Mutating a minibinder against phosphoheptose isomerase

The target is phosphoheptose isomerase from Chlorobium limicola.

Target sequence: MIPKCRCSAGGLADRTPYEEVVLDTMLYSARLKENVARQNSAVIVAMARLIASTFEDGGKLLLCGNGGSAADAQHLATELTIRYRSSVERPALPAIALNADTTALTAGANDLGYDVVFRRLAEAYGREGDVVLGLSTSGNSRSVFNVLQYARGHGMKTIALTGGDGGIIKDLADLSIVVPHSGSADRVQECHITIGHVIIDLVERLLGYSPSRK

Starting binder sequence: GKDAVNGALLQAILKADDEQQKVLFEYVERLQDGGGDPEVQREVVAELRAYVDANPELDSPEVERFFREFAAQ

Computed backbone of the complex, before any changes:
Amino acid sequence: MIPKCRCSAGGLADRTPYEEVVLDTMLYSARLKENVARQNSAVIVAMARLIASTFEDGGKLLLCGNGGSAADAQHLATELTIRYRSSVERPALPAIALNADTTALTAGANDLGYDVVFRRLAEAYGREGDVVLGLSTSGNSRSVFNVLQYARGHGMKTIALTGGDGGIIKDLADLSIVVPHSGSADRVQECHITIGHVIIDLVERLLGYSPSRK
Amino acid sequence: GKDAVNGALLQAILKADDEQQKVLFEYVERLQDGGGDPEVQREVVAELRAYVDANPELDSPEVERFFREFAAQ
Repeated sequence: MIPKCRCSAGGLADRTPYEEVVLDTMLYSARLKENVARQNSAVIVAMARLIASTFEDGGKLLLCGNGGSAADAQHLATELTIRYRSSVERPALPAIALNADTTALTAGANDLGYDVVFRRLAEAYGREGDVVLGLSTSGNSRSVFNVLQYARGHGMKTIALTGGDGGIIKDLADLSIVVPHSGSADRVQECHITIGHVIIDLVERLLGYSPSRK
Repeated sequence: GKDAVNGALLQAILKADDEQQKVLFEYVERLQDGGGDPEVQREVVAELRAYVDANPELDSPEVERFFREFAAQ
């Protein structure tokens, strides 16, 4: 989407149409994040409390998503297992992105069907007391729905980060957020990764880890 | 509206086997692609009604309440 070319007398320099795309995109993303924060701060805290209590009880976090949401799942898992910020020293926290094993993805898709690959991996790795976090920008991804349904039936709690109107997934999960943006995944995923980082920050605080320097 | 239709679809999907789920997710996708269009919603609801009638294990008090409320609009 290319905005109309605009000359701004207030800035004393004209922005090109491409610079307007930059501003419009990034300022919209900022406003969307503000709205999401104001509408969902309590549920984000609840998600963090659930994950922290799961870790305290010896359970783990299983994450999943597709495409860019698969990248988000791996990103967040790594920040729990390795570190989030160098200023906070802590033990590894147990998180697994179910989409990270490409061999499992191809064999699962080929042999069982893609829509059940995450469900199969949760069968192998998930245990009662674990938490599954699903990311679905539409709220309607079958592979994400299936693992969340499986988790619900097997003693695991469920978190969903969704978009659009939340689809069918928002009402399946124990805790869910709907990023109210339709028509593309990008703005939704920007909110999802931001929410994920806030959750990790809160989980560290809830577990008693704090910056050790400065 | 679309949220109520999604709720009915969820209730049916929770009772569905793998083949029934494929059908019900096609309805989910049509609603998503339709972007809130009332004609798309009416078409999907009519097809859902027929599918639930043909597959009564997918039915529930929640789904029947939805059909009654949708028809009253």

Every structure here, and every gain or loss in binding, is a computational estimate rather than a measurement.

1. D3E/N6Q is likely an improvement in predicted binding. Both mutations lengthen a helix 1 side chain by one methylene. D3 forms a salt bridge with target K170 but sits near the negative target D171, whereas E3 only grazes K170. Q6 still rests on target G167, without N6's hydrogen bond to target D165 or its contact with I168, and binder L10 loses target L172. Relief of charge repulsion may help, but the contacts, mostly losses, don't explain the gain well. This variant becomes the parent.

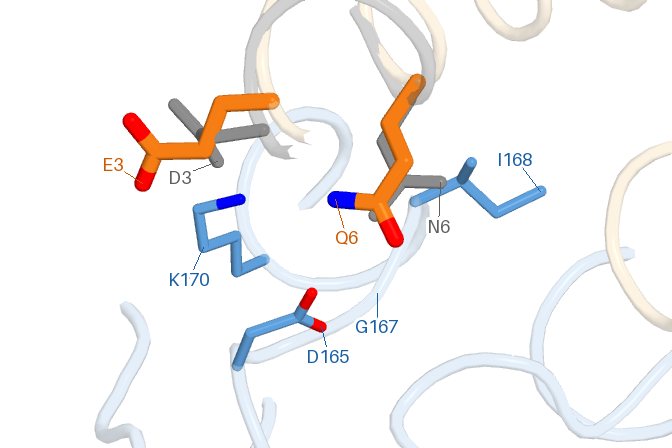
D3E/N6Q with target D165, G167, I168 and K170, showing old side chains in gray, new ones in orange and target residues in blue. Dashes in these pictures mark polar contacts in a single prediction; only those that persist from model to model count as bonds in the text.

2. With K2V/F25E, the binder may well bind far less avidly, as the prediction finds no reliable placement for it. In the parent, K2 pairs with target D165, and the ring of F25 on helix 2 lies against target R142, F145 and I168. Removing a salt bridge while putting a carboxylate on a largely hydrophobic patch probably costs too much. The parent stays.

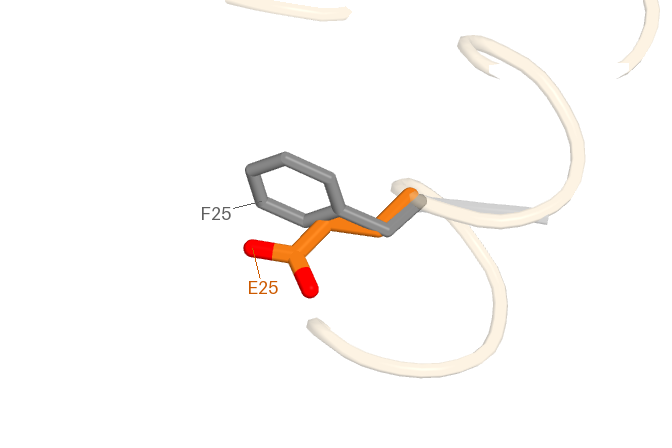
F25E, with the old binder laid onto the new pose and no target residue near enough to draw.

3. For L9I/Q32R, the direction of predicted binding is sharply downward. Position 9 has no steady target contact with either side chain. On helix 2, Q32 hydrogen-bonds to target N140, while the longer arginine merely brushes S138 and N140. Binder I13 picks up target I168, but Q6, L14 and V28 lose their packing on target G167, Q149 and N140, respectively. Arginine may fit poorly here, or the β-branched isoleucine may disturb helix 1. Neither is kept.

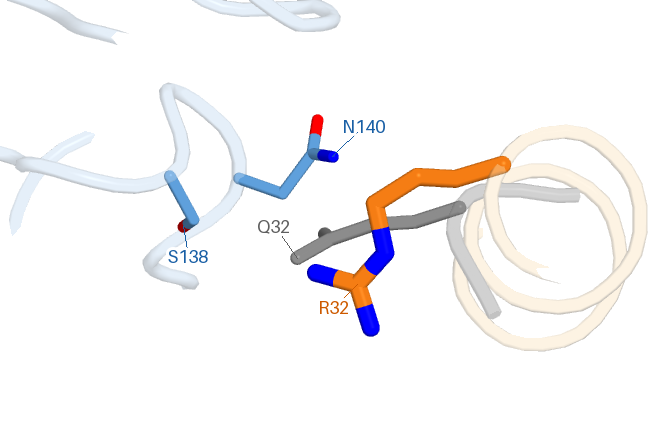
Q32R beside target S138 and N140.

4. It seems from the prediction that I13L/Q32E/Y51F binds more strongly than the parent. On helix 1, L13 keeps isoleucine's contact with target F145 and also reaches I168, although binder L14 loses target Q149. E32, close to glutamine in shape, preserves the hydrogen bond to target N140. Position 51 on helix 3 makes no steady contact before or after. A better hydrophobic fit at 13 is plausible, but the three mutations aren't tested separately. All go into the new parent.

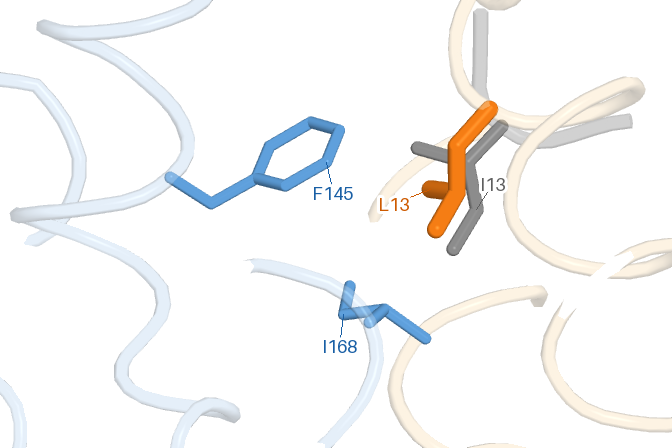
I13L with target F145 and I168.

5. According to the structural model, Q6N/L10K decreases binding. In this parent, Q6 hydrogen-bonds to target D165 and lies against G167; the shorter asparagine touches only target I168. L10 sits among target F145, D171 and L172, whereas lysine contacts F145 and I168 and forms no salt bridge with D171. Binder L14 regains target Q149, but V28 loses target I168 and E3 ends up near the like-charged target D165. A charge on the hydrophobic patch may be part of the cost, and the variant is dropped.

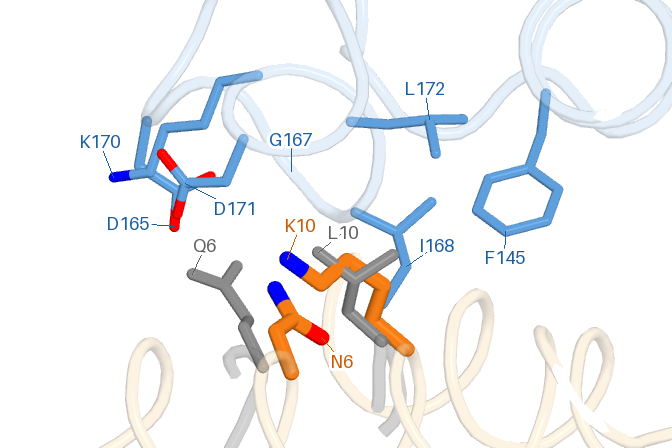
Q6N/L10K among target F145, D165, G167, I168, D171 and L172.

6. Carrying K2R/E32L, the binder is predicted to bind worse than the parent. Arginine preserves the salt bridge to target D165. Leucine still touches target N140, but its side chain cannot hydrogen-bond. Elsewhere, binder E3 pairs with target K170, Q21 shifts its hydrogen bond from target N146 to Q149, and V28 loses target I168. The missing polar contact at 32 is the more obvious suspect, though K2R could contribute. The parent is unchanged.

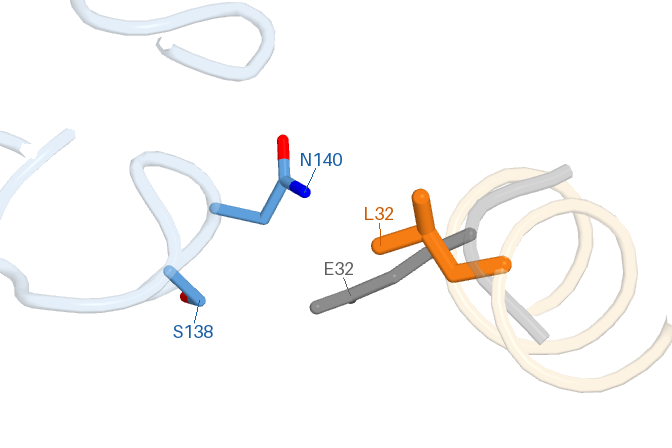
E32L next to target S138 and N140.

7. Q21A/Q41M is likely a step up in computed binding. Alanine at 21, on helix 2, gives up a hydrogen bond to target N146, and binder F25 now packs against that residue. Trimming the glutamine may let the ring settle in, and an exposed hydrogen bond is often worth little because water competes for it. Position 41 on helix 3 has no steady target contact either way, though an indirect effect is possible. Both mutations carry forward.

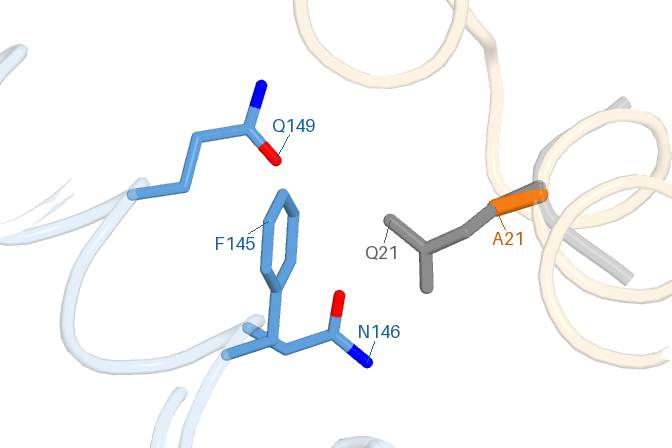
Q21A with target F145, N146 and Q149.

8. With E29R/A71V, the modelled binder may well hold the target much less avidly. E29 on helix 2 forms a salt bridge with target R142, and the positive R29 finds no steady partner. Binder F25, V28 and E32 also lose contacts with target N146, I168 and N140, respectively. In exchange, L10 and L13 reach target I168, and D18 gains a backbone hydrogen bond with target R142. Position 71 on helix 4 stays out of the interface, so the charge reversal is the likelier cause. The parent stands.

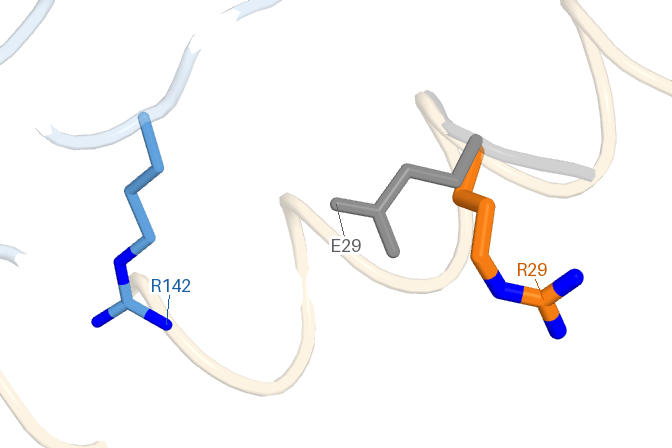
E29R and target R142.

9. For V28Q/E29W, predicted binding heads steeply downward, with no dependable docking geometry. The parent's V28 presses a small hydrophobic side chain against target N140 and I168. Glutamine is longer and polar, while tryptophan at 29 cannot replace the salt bridge to target R142. Either change could unseat helix 2, and both are discarded.

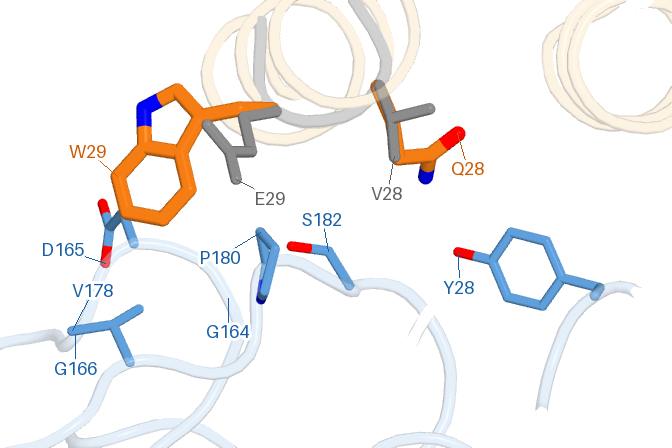
V28Q/E29W, with the old binder overlaid on the new pose, near target Y28, D165, V178 and P180.

10. It seems that F25Y/E29W binds far less strongly than the parent in the model, which cannot place it with confidence. Tyrosine adds a hydroxyl to a ring surrounded by target R142, F145, N146 and I168, and the acid at 29 is again gone. Since E29W is shared with the previous variant, this says little about whether tyrosine alone would be tolerated. Neither mutation is adopted.

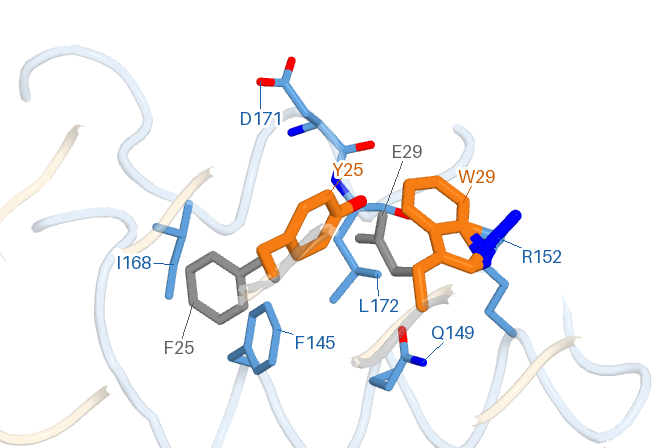
F25Y/E29W, with the old binder laid onto the new pose, near target F145, Q149, R152 and I168.

11. According to the structural model, Q6T/E29W/E32H greatly decreases binding and leaves the binder's position uncertain. The mutations replace the side chains behind Q6's hydrogen bond to target D165, E29's salt bridge to target R142 and E32's hydrogen bond to target N140. These polar links probably help orient the two helices over the hydrophobic patch. The parent is retained.

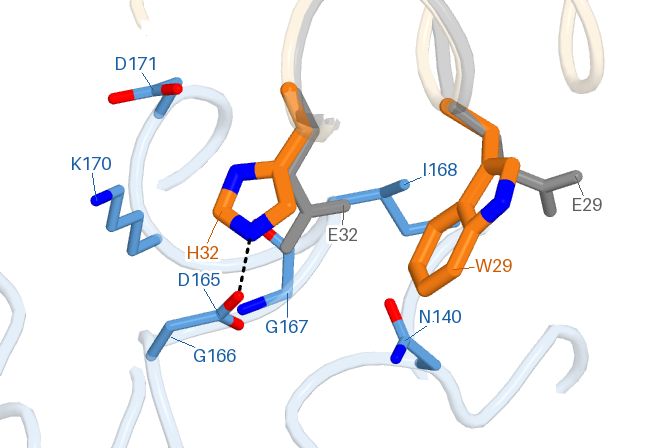
E29W and E32H, with the old binder superposed on the new pose, near target N140, D165, I168 and D171.

12. Carrying E3D/Q6T/V28M, the binder is expected to bind far worse than the parent. T6 touches target I168 in place of Q6's contacts with D165 and G167. The acid at 3 trades one like-charged neighbor, target D171, for another, D165, which binder E32 now approaches too. M28 keeps valine's partners, target N140 and I168, but binder F25 loses N146 and I168, even as L10 and L13 gain I168. Methionine may crowd the ring, with repulsion adding to the cost. The variant is set aside.

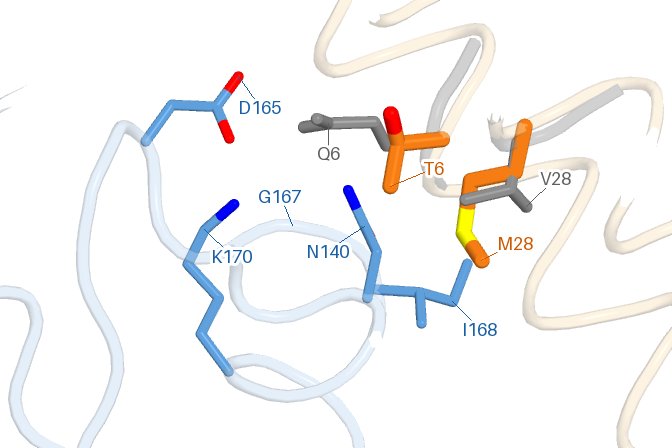
Q6T and V28M with target N140, D165, G167, I168 and K170.

13. K2Y/E29W/E32G is likely a major setback for predicted binding, and no trustworthy complex emerges. The charges that pair with target D165 and R142 are both removed, along with the side chain that hydrogen-bonds to target N140. Glycine may also loosen helix 2. The damage can't be assigned to one mutation, and the parent stays.

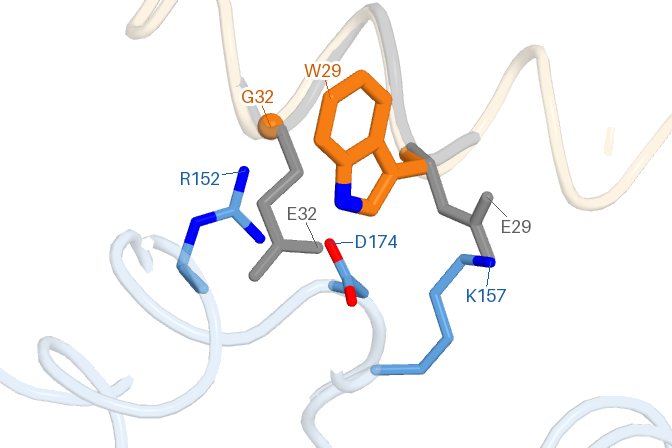
E29W and E32G, with the old binder overlaid on the new pose, near target R152, K157 and D174.

14. With L10A/E32R, the binder may well attach far less avidly, and its computed placement is unreliable. Alanine is probably too short to cover target F145, D171 and L172 as leucine does. Arginine replaces the hydrogen-bond partner of target N140, as in variant 3, which also fares badly. That makes R32 suspect, though it never appears alone. Nothing carries forward.

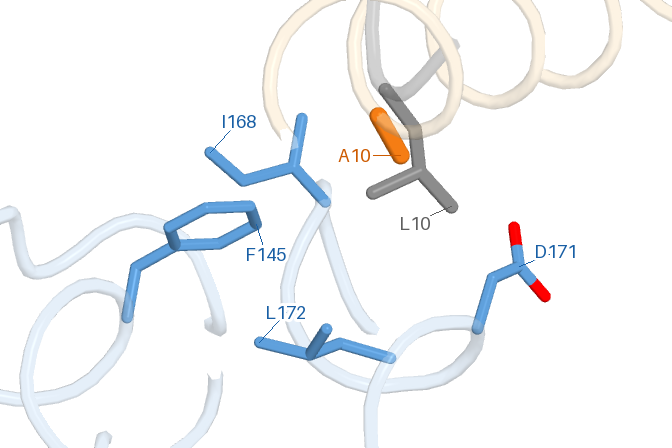
L10A with target F145, I168, D171 and L172.

15. For V5A/L10N/L14V, the predicted direction is strongly downward, again without a settled binding mode. V5 has no steady target contact in the parent, and L14 has a backbone hydrogen bond with target Q149. Asparagine at 10 puts a short polar group where leucine meets target F145 and L172. Both asparagine and valine are also poorer helix formers than leucine, so helix 1 itself may suffer. The parent is kept.

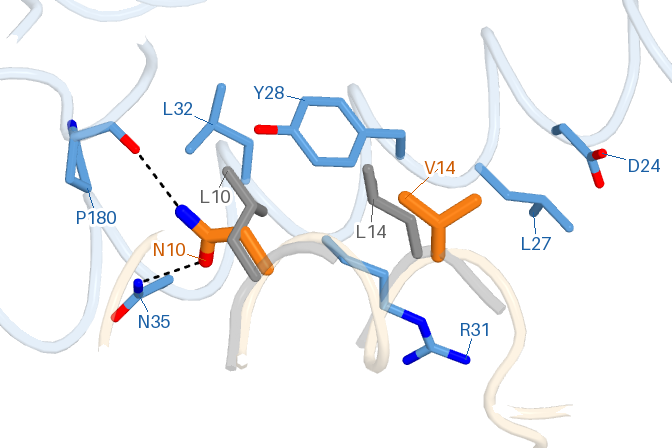
L10N and L14V, with the old binder laid onto the new pose, near target L27, Y28, R31 and L32.

16. It seems that E3D/L10Y binds less strongly than the parent in the prediction. Tyrosine retains target F145, D171 and L172, adds I168 and hydrogen-bonds to the D171 backbone; binder L13 reaches I168 as well. However, Q6 shifts its hydrogen bond from target D165 to the G167 backbone, E32 loses its bond to target N140, and the acid at 3 now lies near target D165 instead of D171. The larger ring may gain local contacts by nudging the binder off others, though E3D could also be responsible. This variant is not kept.

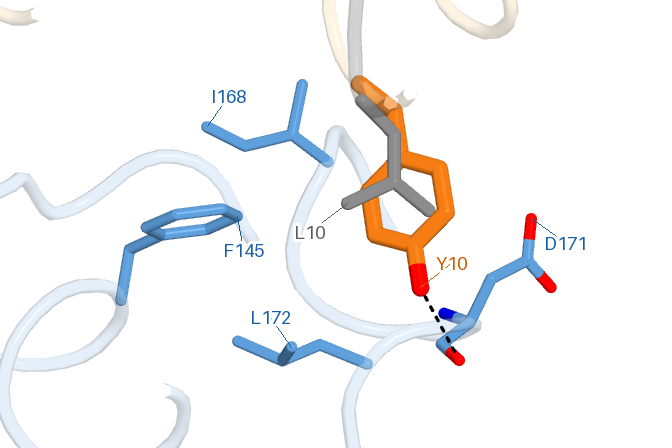
L10Y against target F145, I168, D171 and L172.

17. According to the structural model, E3Q/F25E sharply decreases binding, leaving no convincing bound arrangement. Glutamine at 3 removes a negative charge near target D171, which ought to be harmless. F25E removes the ring that contacts target R142, F145, N146 and I168. It accompanies a similar collapse in variant 2, so it is the likelier cause. The parent remains.

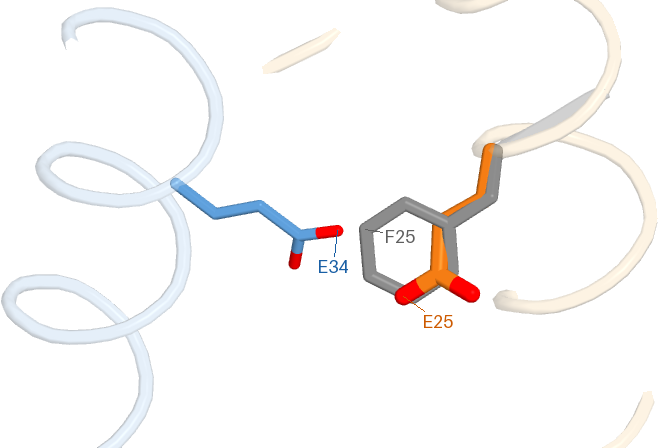
F25E, with the old binder superposed on the new pose, near target E34.

The best design overall is variant 7, which carries D3E/N6Q/I13L/Q21A/Q32E/Q41M/Y51F. It is predicted to bind far better than the start, with a confidently modelled interface.

Final binder sequence: GKEAVQGALLQALLKADDEQAKVLFEYVERLEDGGGDPEVMREVVAELRAFVDANPELDSPEVERFFREFAAQ

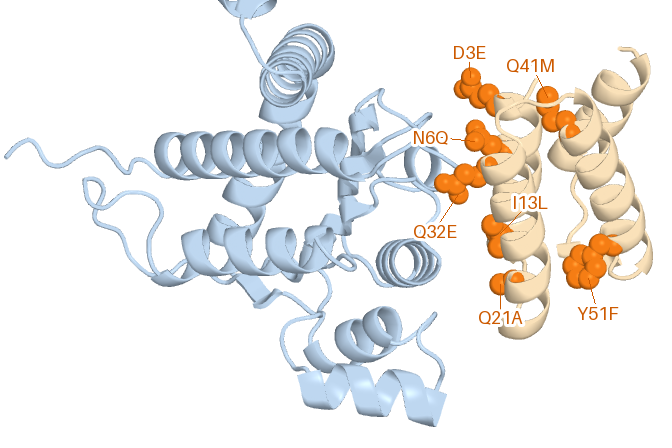
The final complex, with the target in pale blue, the binder in pale orange and side chains that differ from the start as orange spheres.

The predictions favor a binder whose first two helices cover target F145, I168 and L172 with hydrophobic side chains: leucines at 10 and 13, phenylalanine at 25 and a compact valine at 28. Alanine at 21 is compatible with that packing and may leave the ring more room.

Around this center, they favor matched polar partners. That means a positive residue at 2 and glutamine at 6 for target D165, glutamate at 29 for target R142, and glutamate or glutamine at 32 for target N140. Binder D18 also pairs with target R119, though no variant tests it.

The changes to avoid, by these predictions, are charges at 10 or 25, a short side chain at 10, loss of the acid at 29, longer side chains at 28, and replacements at 32 that give up the hydrogen bond. Acids close to target D165 also accompany poorer results. Because every variant combines mutations, these preferences are inferences, best supported where the same pattern recurs with different partners.